User: The target is an acyl-CoA thioesterase from an Actinomycetota bacterium.

Target sequence: MTIHRIQIDRRFSDLDQLGHVNNVVYGDYIQEARIRVNRRVRAEGIEMPAQVVARQEIDYIRPLHLNPEPIVVEVWVASVGNSSYVQLQRIFDNDGTLAAKARTVVVAFDPIAEKSLPLPASFREYLLGSLEVVE

Starting nanobody, numbered sequentially: QVQLQESGGGLVQAGGSLRLSCAASGSLFGAFAMGWYRQAPGKQRELVAAILDDGETIYANSVKGRFTISRDNAANTVYLQMNSLKPEDTAVYYCNVFKDLGGYLVKTYWGQGTQVTVSS

Folding the sequences together gives this model.
């Protein structure tokens, strides 16, 4: 039962002409958070397969602006399938304002055969133990 | 490529201490964690401790409070200080490095191992 909280710095290059973080960049924040969570999980001794994102849905709630304070991305596992799992994310401004929500479907992938594979048993067990229901 | 050389293992009485060292040679570009695993005869290799590139440390429950992992970035060396050793700590200890190769590929490098034997 784990919600990861990842701080990510904003860059001037993230902004659109209106001074808002470009919508495309929200996907980059989510990807960075996922990479950092995966690195932590591997360092905990969990064997992980190669993984690809099969689907990502982002609801844009409030604009983000340039700020020296980082945003916070919350990441947790909402469900576990045979070859895939679902992560949910929330993106917060530095003041705790909810800026976005996201749903990401991640698929275990064999990069040599170029096809999905069942979640390895130890990783599946880890994901099941980390399931979180957020109200 | 990364090559890892462990040292500091040996025979010690229960309650004693040892300090393991693991020197890395080669490029550590993309390395995000270094750590120690151990394997007792007939058992699977298990995590002991790890240190991430941001300095965060991870310990197995069985060693918390007794073992300390640390890193000397200038020497590319990771250490495991093992205090209050128990016979259950007897194992071959392996150093490892995780490197992120980009995308969905991570490579793990392993040392040859160093024997730690704790007598009662």
């Amino acid at each position: 039962m784990t919600i990861h909280r990842i701080q990510i710095d904003r860059r001037f290059s993230d902004l659109d002409q209106l001074g808002h973080v470009n919508n495309v960049v929200y996907g980059d924040y989510i990807q960075e958070a996922r990479i950092r969570v995966n690195r932590r999980v591997r360092a905990e001794g969990i064997e992980m397969p190669a993984q690809v994102v099969a689907r990502q849905e982002i609801d844009y709630i409030r604009p983000l602006h340039l700020n020296p304070e980082p945003i916070v991305v919350e990441v947790w596992v909402a469900s576990v399938g045979n070859s895939s799992y679902v992560q949910l994310q929330r993106i917060f401004d530095n003041d705790g304002t909810l800026a976005a929500k996201a749903r990401t479907v991640v698929v275990a992938f064999d990069p040599i055969a170029e096809k999905s594979l069942p979640l390895p048993a130890s990783f599946r067990e880890y994901l099941l133990g980390s399931l979180e229901v957020v109200e | 490529q990364v090559q890892l050389q462990e040292s500091g293992g040996g025979l010690v009485q229960a309650g004693g201490s040892l300090r393991l060292s693991c020197a890395a040679s080669g490029s550590l570009f993309g390395a995000f964690a270094m750590g120690w695993y151990r394997q007792a005869p007939g058992k699977q290799r298990e995590l002991v401790a790890a240190i991430l590139d941001d300095g965060e440390t991870i310990y197995a429950n069985s060693v918390k409070g007794r073992f300390t992992i640390s890193r000397d970035n200038a020497a590319n060396t990771v250490y495991l200080q093992m205090n209050s050793l128990k016979p259950e700590d007897t194992a071959v200890y392996y150093c490892n490095v995780f490197k992120d190769l980009g995308g969905y590929l991570v490579k793990t490098y392993w040392g040859q191992g160093t024997q730690v034997t704790v007598s009662s």

Advisor: All structures and binding effects here are computed predictions, not measurements.

User: Can the binder edits F32->W, A33->M and V106->W be regarded as beneficial for engaging the target?

Advisor: No, they are predicted to be highly detrimental. In the starting binder, F32 in CDR1 rests on target R39, A33 grazes target A43, and V106 in CDR3 lies against target R42. All three side chains grow, so crowding is plausible, but the mutant has no reliable pose to confirm it.

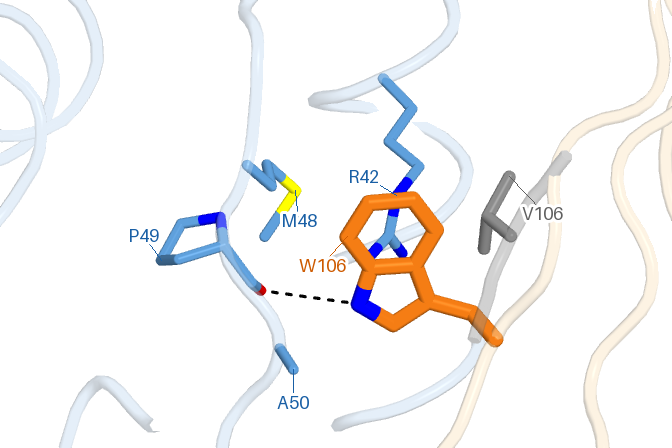
Binder edit V106->W, with the old side chain gray, the new one orange, and target R42, M48, P49 and A50 blue. Throughout, dashed lines are the polar contacts of just the one model drawn; the description keeps to bonds found in a majority of the models.

User: Would F32->G, L52->R and Y104->H be a gain or a loss for binding?

Advisor: A predicted loss. Binder L52 in CDR2 covers target R40 and A43, while Y104 in CDR3 sits on a largely nonpolar target patch of A50, Q51, V52, F109 and P111. The new contacts are uncertain, but glycine removes the ring at 32, arginine may repel target R40, and histidine offers the patch less surface.

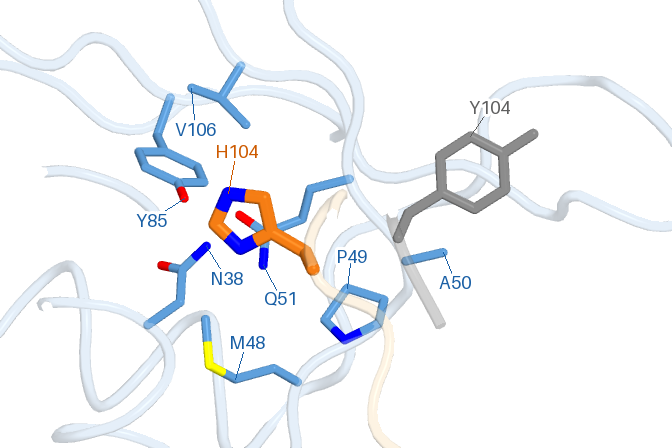
Y104->H, overlaid on the earlier pose, near target P49, A50 and Q51.

User: Would F32->D, E56->L and Y104->G make the binder better?

Advisor: Probably not; it looks far worse. Two aromatic rings disappear, along with the charge that lets E56 in CDR2 form a salt bridge with target R40. The mutant cannot be placed with confidence, and no single edit can be blamed.

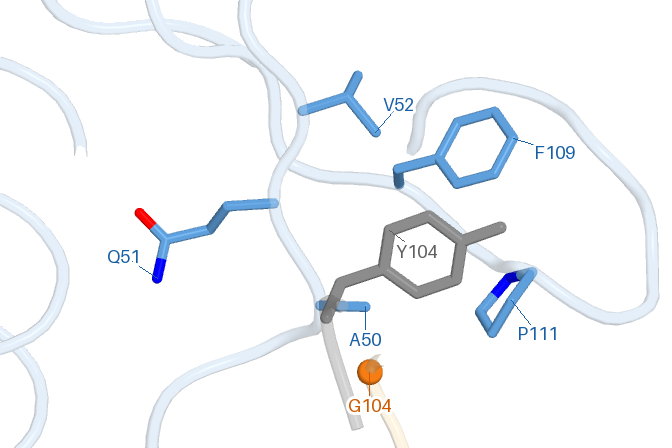
Y104->G, overlaid on the earlier pose, with target A50, Q51, V52, F109 and P111.

User: Can A50->G with L52->N be regarded as beneficial?

Advisor: No, the pair is predicted to be very harmful. Binder A50 in CDR2 only brushes target A43, whereas L52 lies against both target R40 and A43. Losing nonpolar surface here may loosen the fit against the helix, though no dependable pose shows this.

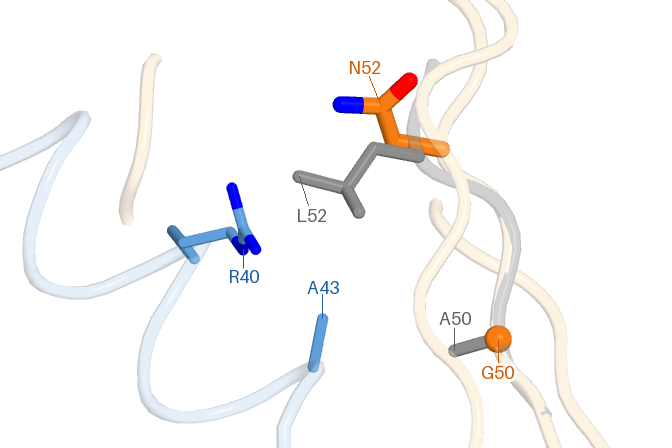
L52->N and A50->G, overlaid on the earlier pose, with target R40 and A43.

User: Would D100->E, G103->Y and Y104->G, all in CDR3, be a gain or a loss?

Advisor: A predicted gain, and this mutant replaces the starting design as the incumbent. Binder E100 keeps the salt bridge that aspartate makes with target R39. G104 gives up the old ring's broad packing, while Y103 reaches target P111 from a position that has no steady contact as glycine. Binder L52 also picks up target R39. The loop may sit more comfortably with its tyrosine moved along, but the contacts alone do not explain the gain.

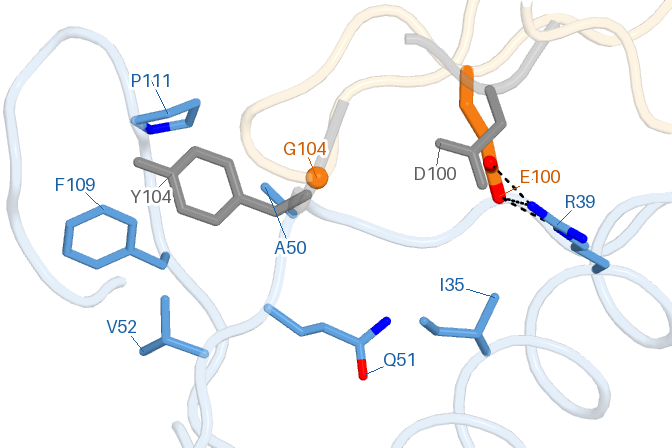
Y104->G and D100->E, with target R39, A50, V52, F109 and P111.

User: Would F32->M, L52->V, F98->L and L105->Q improve the binder?

Advisor: Probably not; it looks much worse. The incumbent's F32, L52 and F98 together cover target R39, R40, R42 and A43, and its L105 meets target P111. Arginine has a hydrocarbon stem and a flat head that suit nonpolar partners, so trimming these side chains may cost packing. The mutant's pose is unresolved.

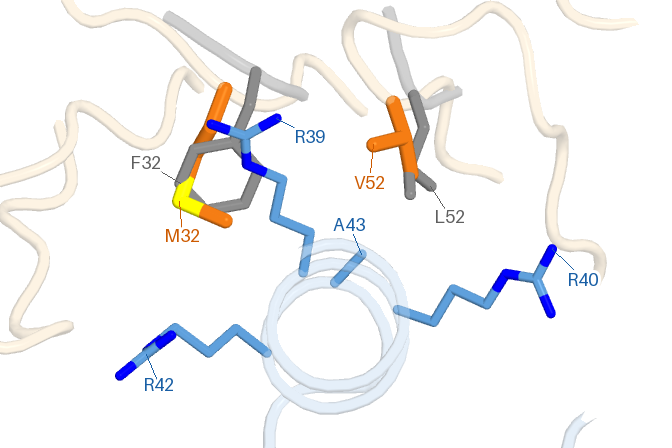
L52->V and F32->M, with target R39, R40, R42 and A43.

User: Can L52->W with V106->D be considered beneficial?

Advisor: No, the predicted effect is strongly detrimental. Binder L52 fits among target R39, R40 and A43, where tryptophan may be too bulky. Aspartate could in principle swap valine's packing on target R42 for a salt bridge, but no trustworthy pose supports that.

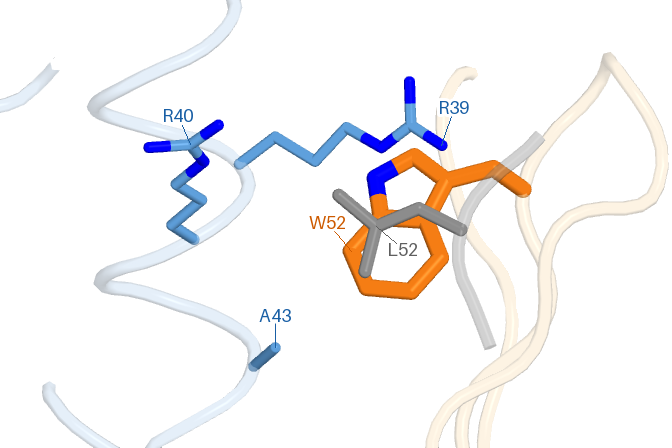
L52->W, with target R39, R40 and A43.

User: Would L52->D with L105->P be a gain or a loss?

Advisor: A large predicted loss, with no clear placement on the target. Aspartate complements the nearby arginines in charge but lacks leucine's nonpolar surface. Proline replaces the leucine touching target P111 and may also distort CDR3.

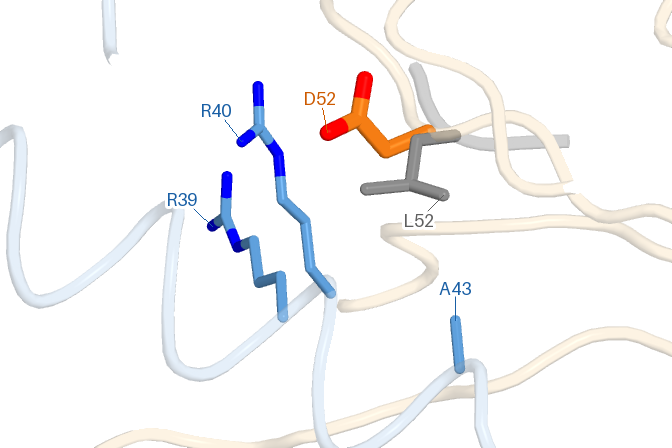
L52->D, with target R39, R40 and A43.

User: Would A50->S with E56->K make the binder better?

Advisor: Probably not; it looks worse. Binder S50 turns a glancing contact with target A43 into packing and a hydrogen bond to its backbone. However, K56 puts a positive charge beside target R40 in place of a salt bridge. Binder D54 now pairs with that arginine, while F98 loses target A43. The charge reversal probably outweighs the new contacts.

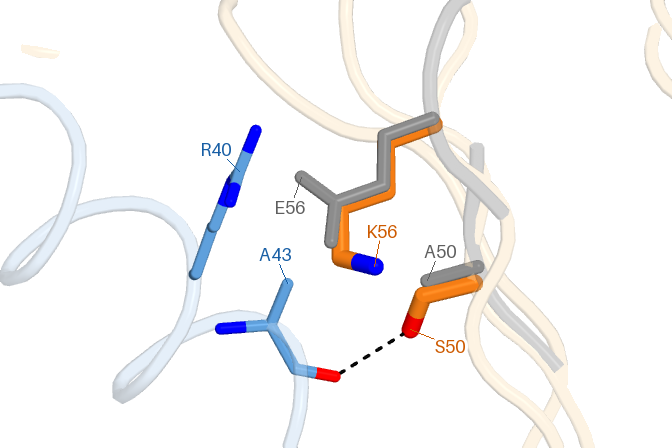
E56->K and A50->S, with target R40 and A43.

User: Can L52->R, E56->W, E100->S and L105->W be regarded as beneficial?

Advisor: No, they are predicted to do severe harm. The binder loses the acids that pair with target R40 and R39, gains a positive charge near both, and puts a bulky ring where leucine meets target P111. A charge mismatch is a reasonable guess, although the new pose is uncertain.

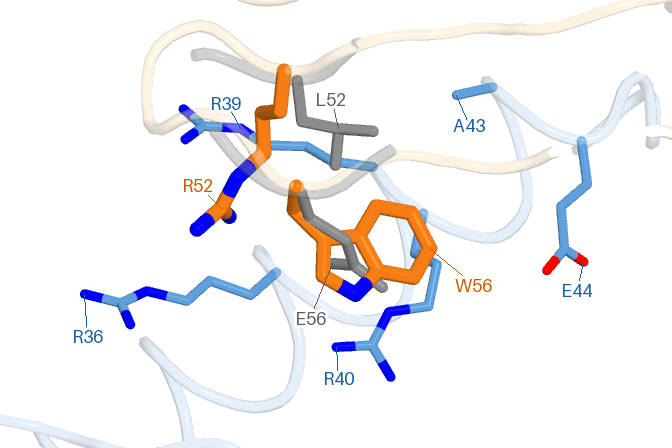
L52->R and E56->W, overlaid on the earlier pose, with target R36, R39, R40, A43 and E44.

User: Would F98->Y with G102->P be a gain or a loss?

Advisor: A computed gain, and both edits join the incumbent. Binder Y98 keeps phenylalanine's contact with target A43 but not with R42, and position 102 has no steady contact before or after. Nearby, binder Y103 spreads onto target A50, V52 and F109. Proline may stiffen CDR3 in a shape that presents this ring well, though its effect is not separated from that of Y98.

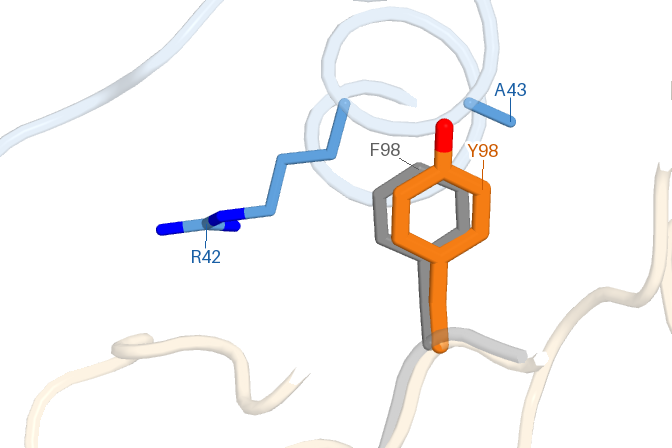
F98->Y, with target R42 and A43.

User: Would F29->S, E56->D, Y98->K and V106->S make the binder better?

Advisor: Probably, yes; the prediction improves, and all four are carried forward. Binder position 29 stays off the target, D56 preserves the salt bridge to target R40, and S106 touches target R42 as valine does. K98 retains target A43 and adds R42. In addition, binder E100 gains a salt bridge to target R42, and L105 hydrogen-bonds to that arginine through its backbone while resting on target P49. A closer fit around R42 may explain the gain, but no one edit can claim it.

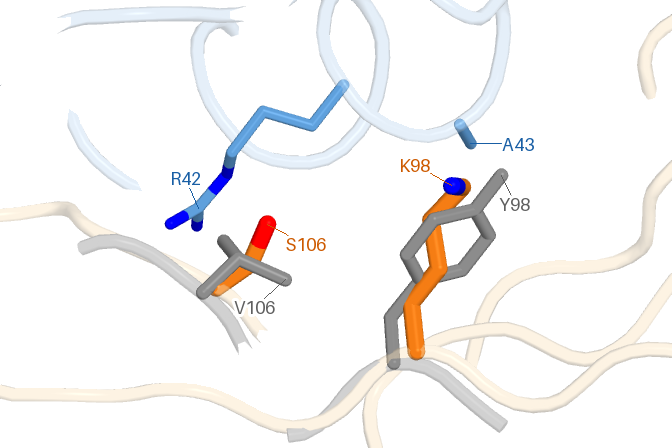
Y98->K and V106->S, with target R42 and A43.

User: Can F32->E with L105->D be counted as beneficial?

Advisor: No, it is modelled as highly detrimental. Binder E32 still touches target R39 and trades the ring's packing on R42 for a salt bridge. D105 keeps target A50 but loses P49 and the backbone hydrogen bond to R42. An extra charge pair apparently cannot replace what the nonpolar residues provide.

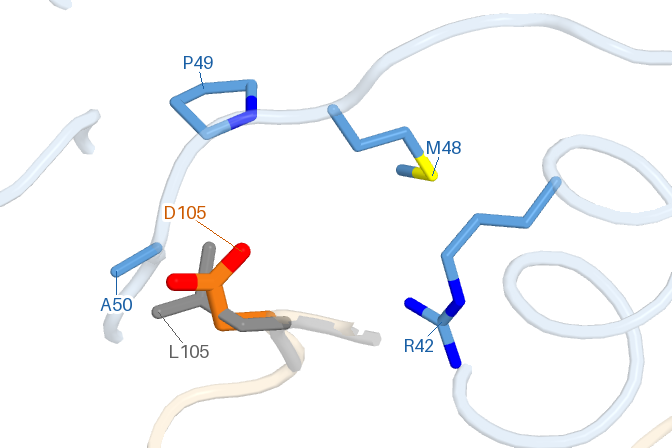
L105->D, with target R42, M48, P49 and A50.

User: Would G30->N, A31->V and T108->D be a gain or a loss?

Advisor: Neither one; predicted binding is about the same, so the incumbent stays. Binder positions 30 and 31 in CDR1 and 108 in CDR3 make no lasting target contact in either form, which fits the lack of effect.

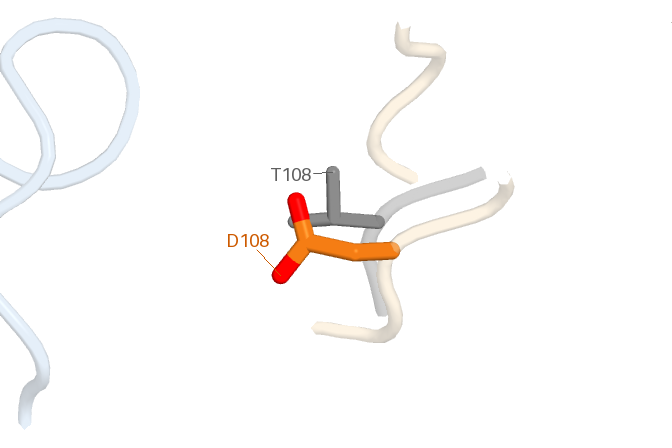
T108->D, with no target residue near enough to draw.

User: Would D53->P with E100->N make the binder better?

Advisor: Probably not; it looks far worse. The incumbent's D53 in CDR2 forms a salt bridge with target R39, and its E100 pairs with both R39 and R42. Proline hardly reaches R39, and asparagine keeps only a hydrogen bond to R42. Lost charge pairing is the likely cause, perhaps with backbone strain from proline.

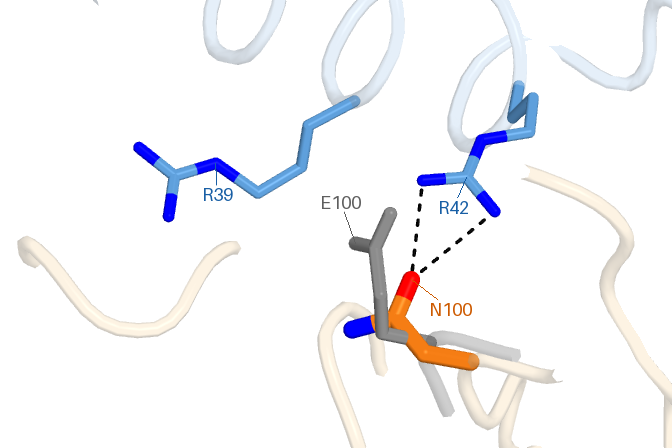
E100->N, with target R39 and R42.

User: Can F32->Q with G104->Y be regarded as beneficial?

Advisor: No, the expected harm is large. Binder Q32 holds target R39 but lets go of R42. Y104 keeps glycine's backbone hydrogen bond to target R42 and adds contact with Q51, yet binder L105 loses its own bond to R42 and L52 leaves target A43. Either the missing ring at 32 or the added bulk at 104 could shift the binder.

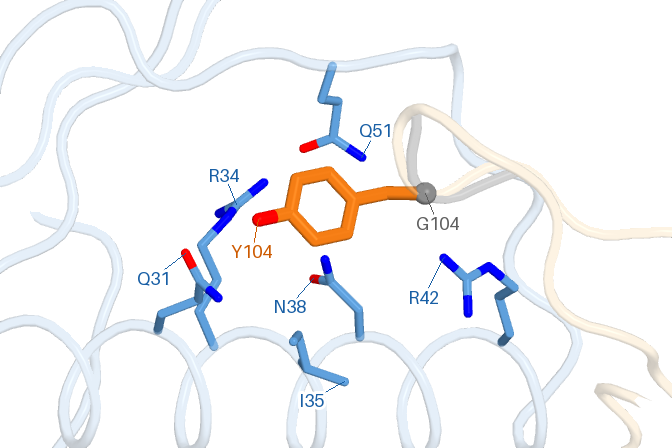
G104->Y, with target R34, I35, N38, R42 and Q51.

User: Would F32->E, K98->R, Y103->N and G104->E be a gain or a loss?

Advisor: A heavy predicted loss. Binder E32 and E104 gain salt bridges to target R42 and R34 respectively, and R98 hydrogen-bonds to the backbone of R42 while bringing like charges close. N103 keeps tyrosine's backbone bond with target Q51 but loses V52 and P111. Binder L47 and L52 come off target E44 and A43, and L105 loses its bond to R42. The added polar contacts seem a poor trade for the lost packing.

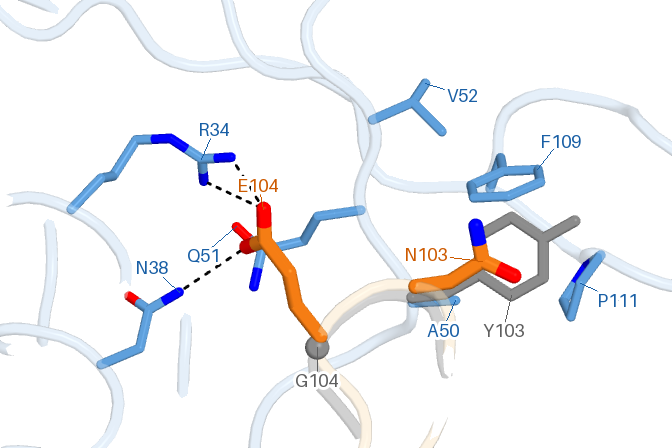
Y103->N and G104->E, with target R34, N38, Q51, V52, F109 and P111.

User: Would D53->Q, D56->E and L105->Y improve the binder?

Advisor: Probably not; it looks worse. Binder E56 still pairs with target R40, and Y105 retains leucine's contacts with target R42, P49 and A50. However, Q53 forfeits the salt bridge to target R39, and binder Y103 loses target V52 and its backbone bond with Q51. The missing charge may be responsible, or the larger residue at 105 may displace Y103.

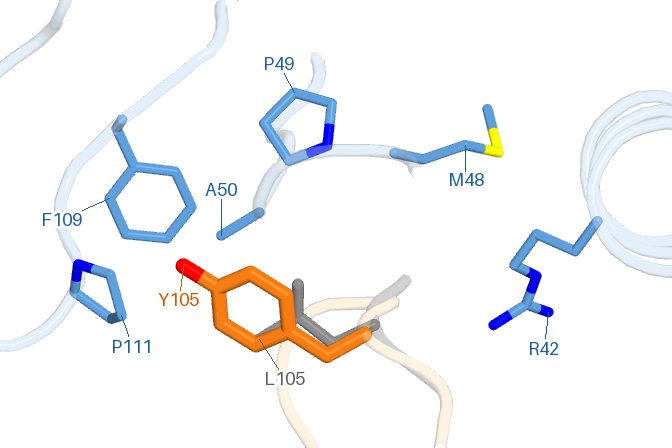
L105->Y, with target R42, P49, A50, F109 and P111.

User: Which design is best overall?

Advisor: The incumbent from the twelfth mutant, which is predicted to bind far better than the start. Its net edits are F29->S, E56->D, F98->K, D100->E, G102->P, G103->Y, Y104->G and V106->S.

Final sequence: QVQLQESGGGLVQAGGSLRLSCAASGSLSGAFAMGWYRQAPGKQRELVAAILDDGDTIYANSVKGRFTISRDNAANTVYLQMNSLKPEDTAVYYCNVKKELPYGLSKTYWGQGTQVTVSS

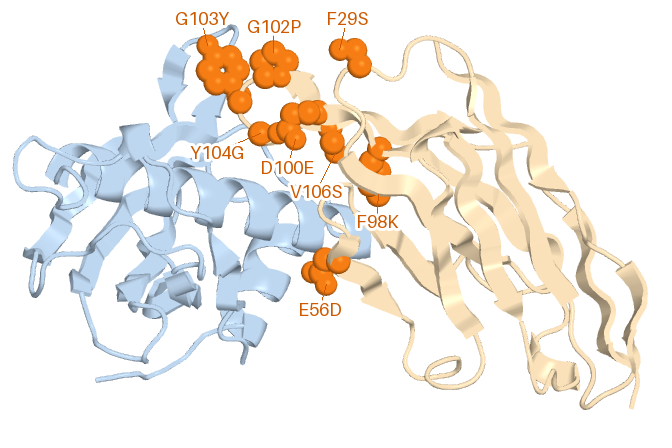
The whole final complex, with the target pale blue, the binder pale orange, and side chains that differ from the start as orange spheres.

User: What does this target want from a binder?

Advisor: The predictions favor acids facing the arginines of the target helix: binder D53 with R39, an aspartate or glutamate at 56 with R40, and E100 with R39 and R42. They also favor nonpolar cover for that helix, with binder F32 on target R39 and R42, L52 on R39, R40 and A43, and L47 and I58 around E44. Every mutant that replaces F32 or L52 fares worse, though always alongside other edits.

In CDR3, the favored arrangement lays binder Y103 across target A50, V52, F109 and P111, flanked by P102 and G104. The backbones of binder G104 and L105 hydrogen-bond to target R42, the leucine side chain covers target P49 and A50, and binder K98 and S106 also sit against R42.

The predictions argue against neutralizing or reversing the acids, adding positive charge near target R40, and exchanging the nonpolar side chains at binder 32, 52 and 105 for polar ones, even when a new salt bridge forms.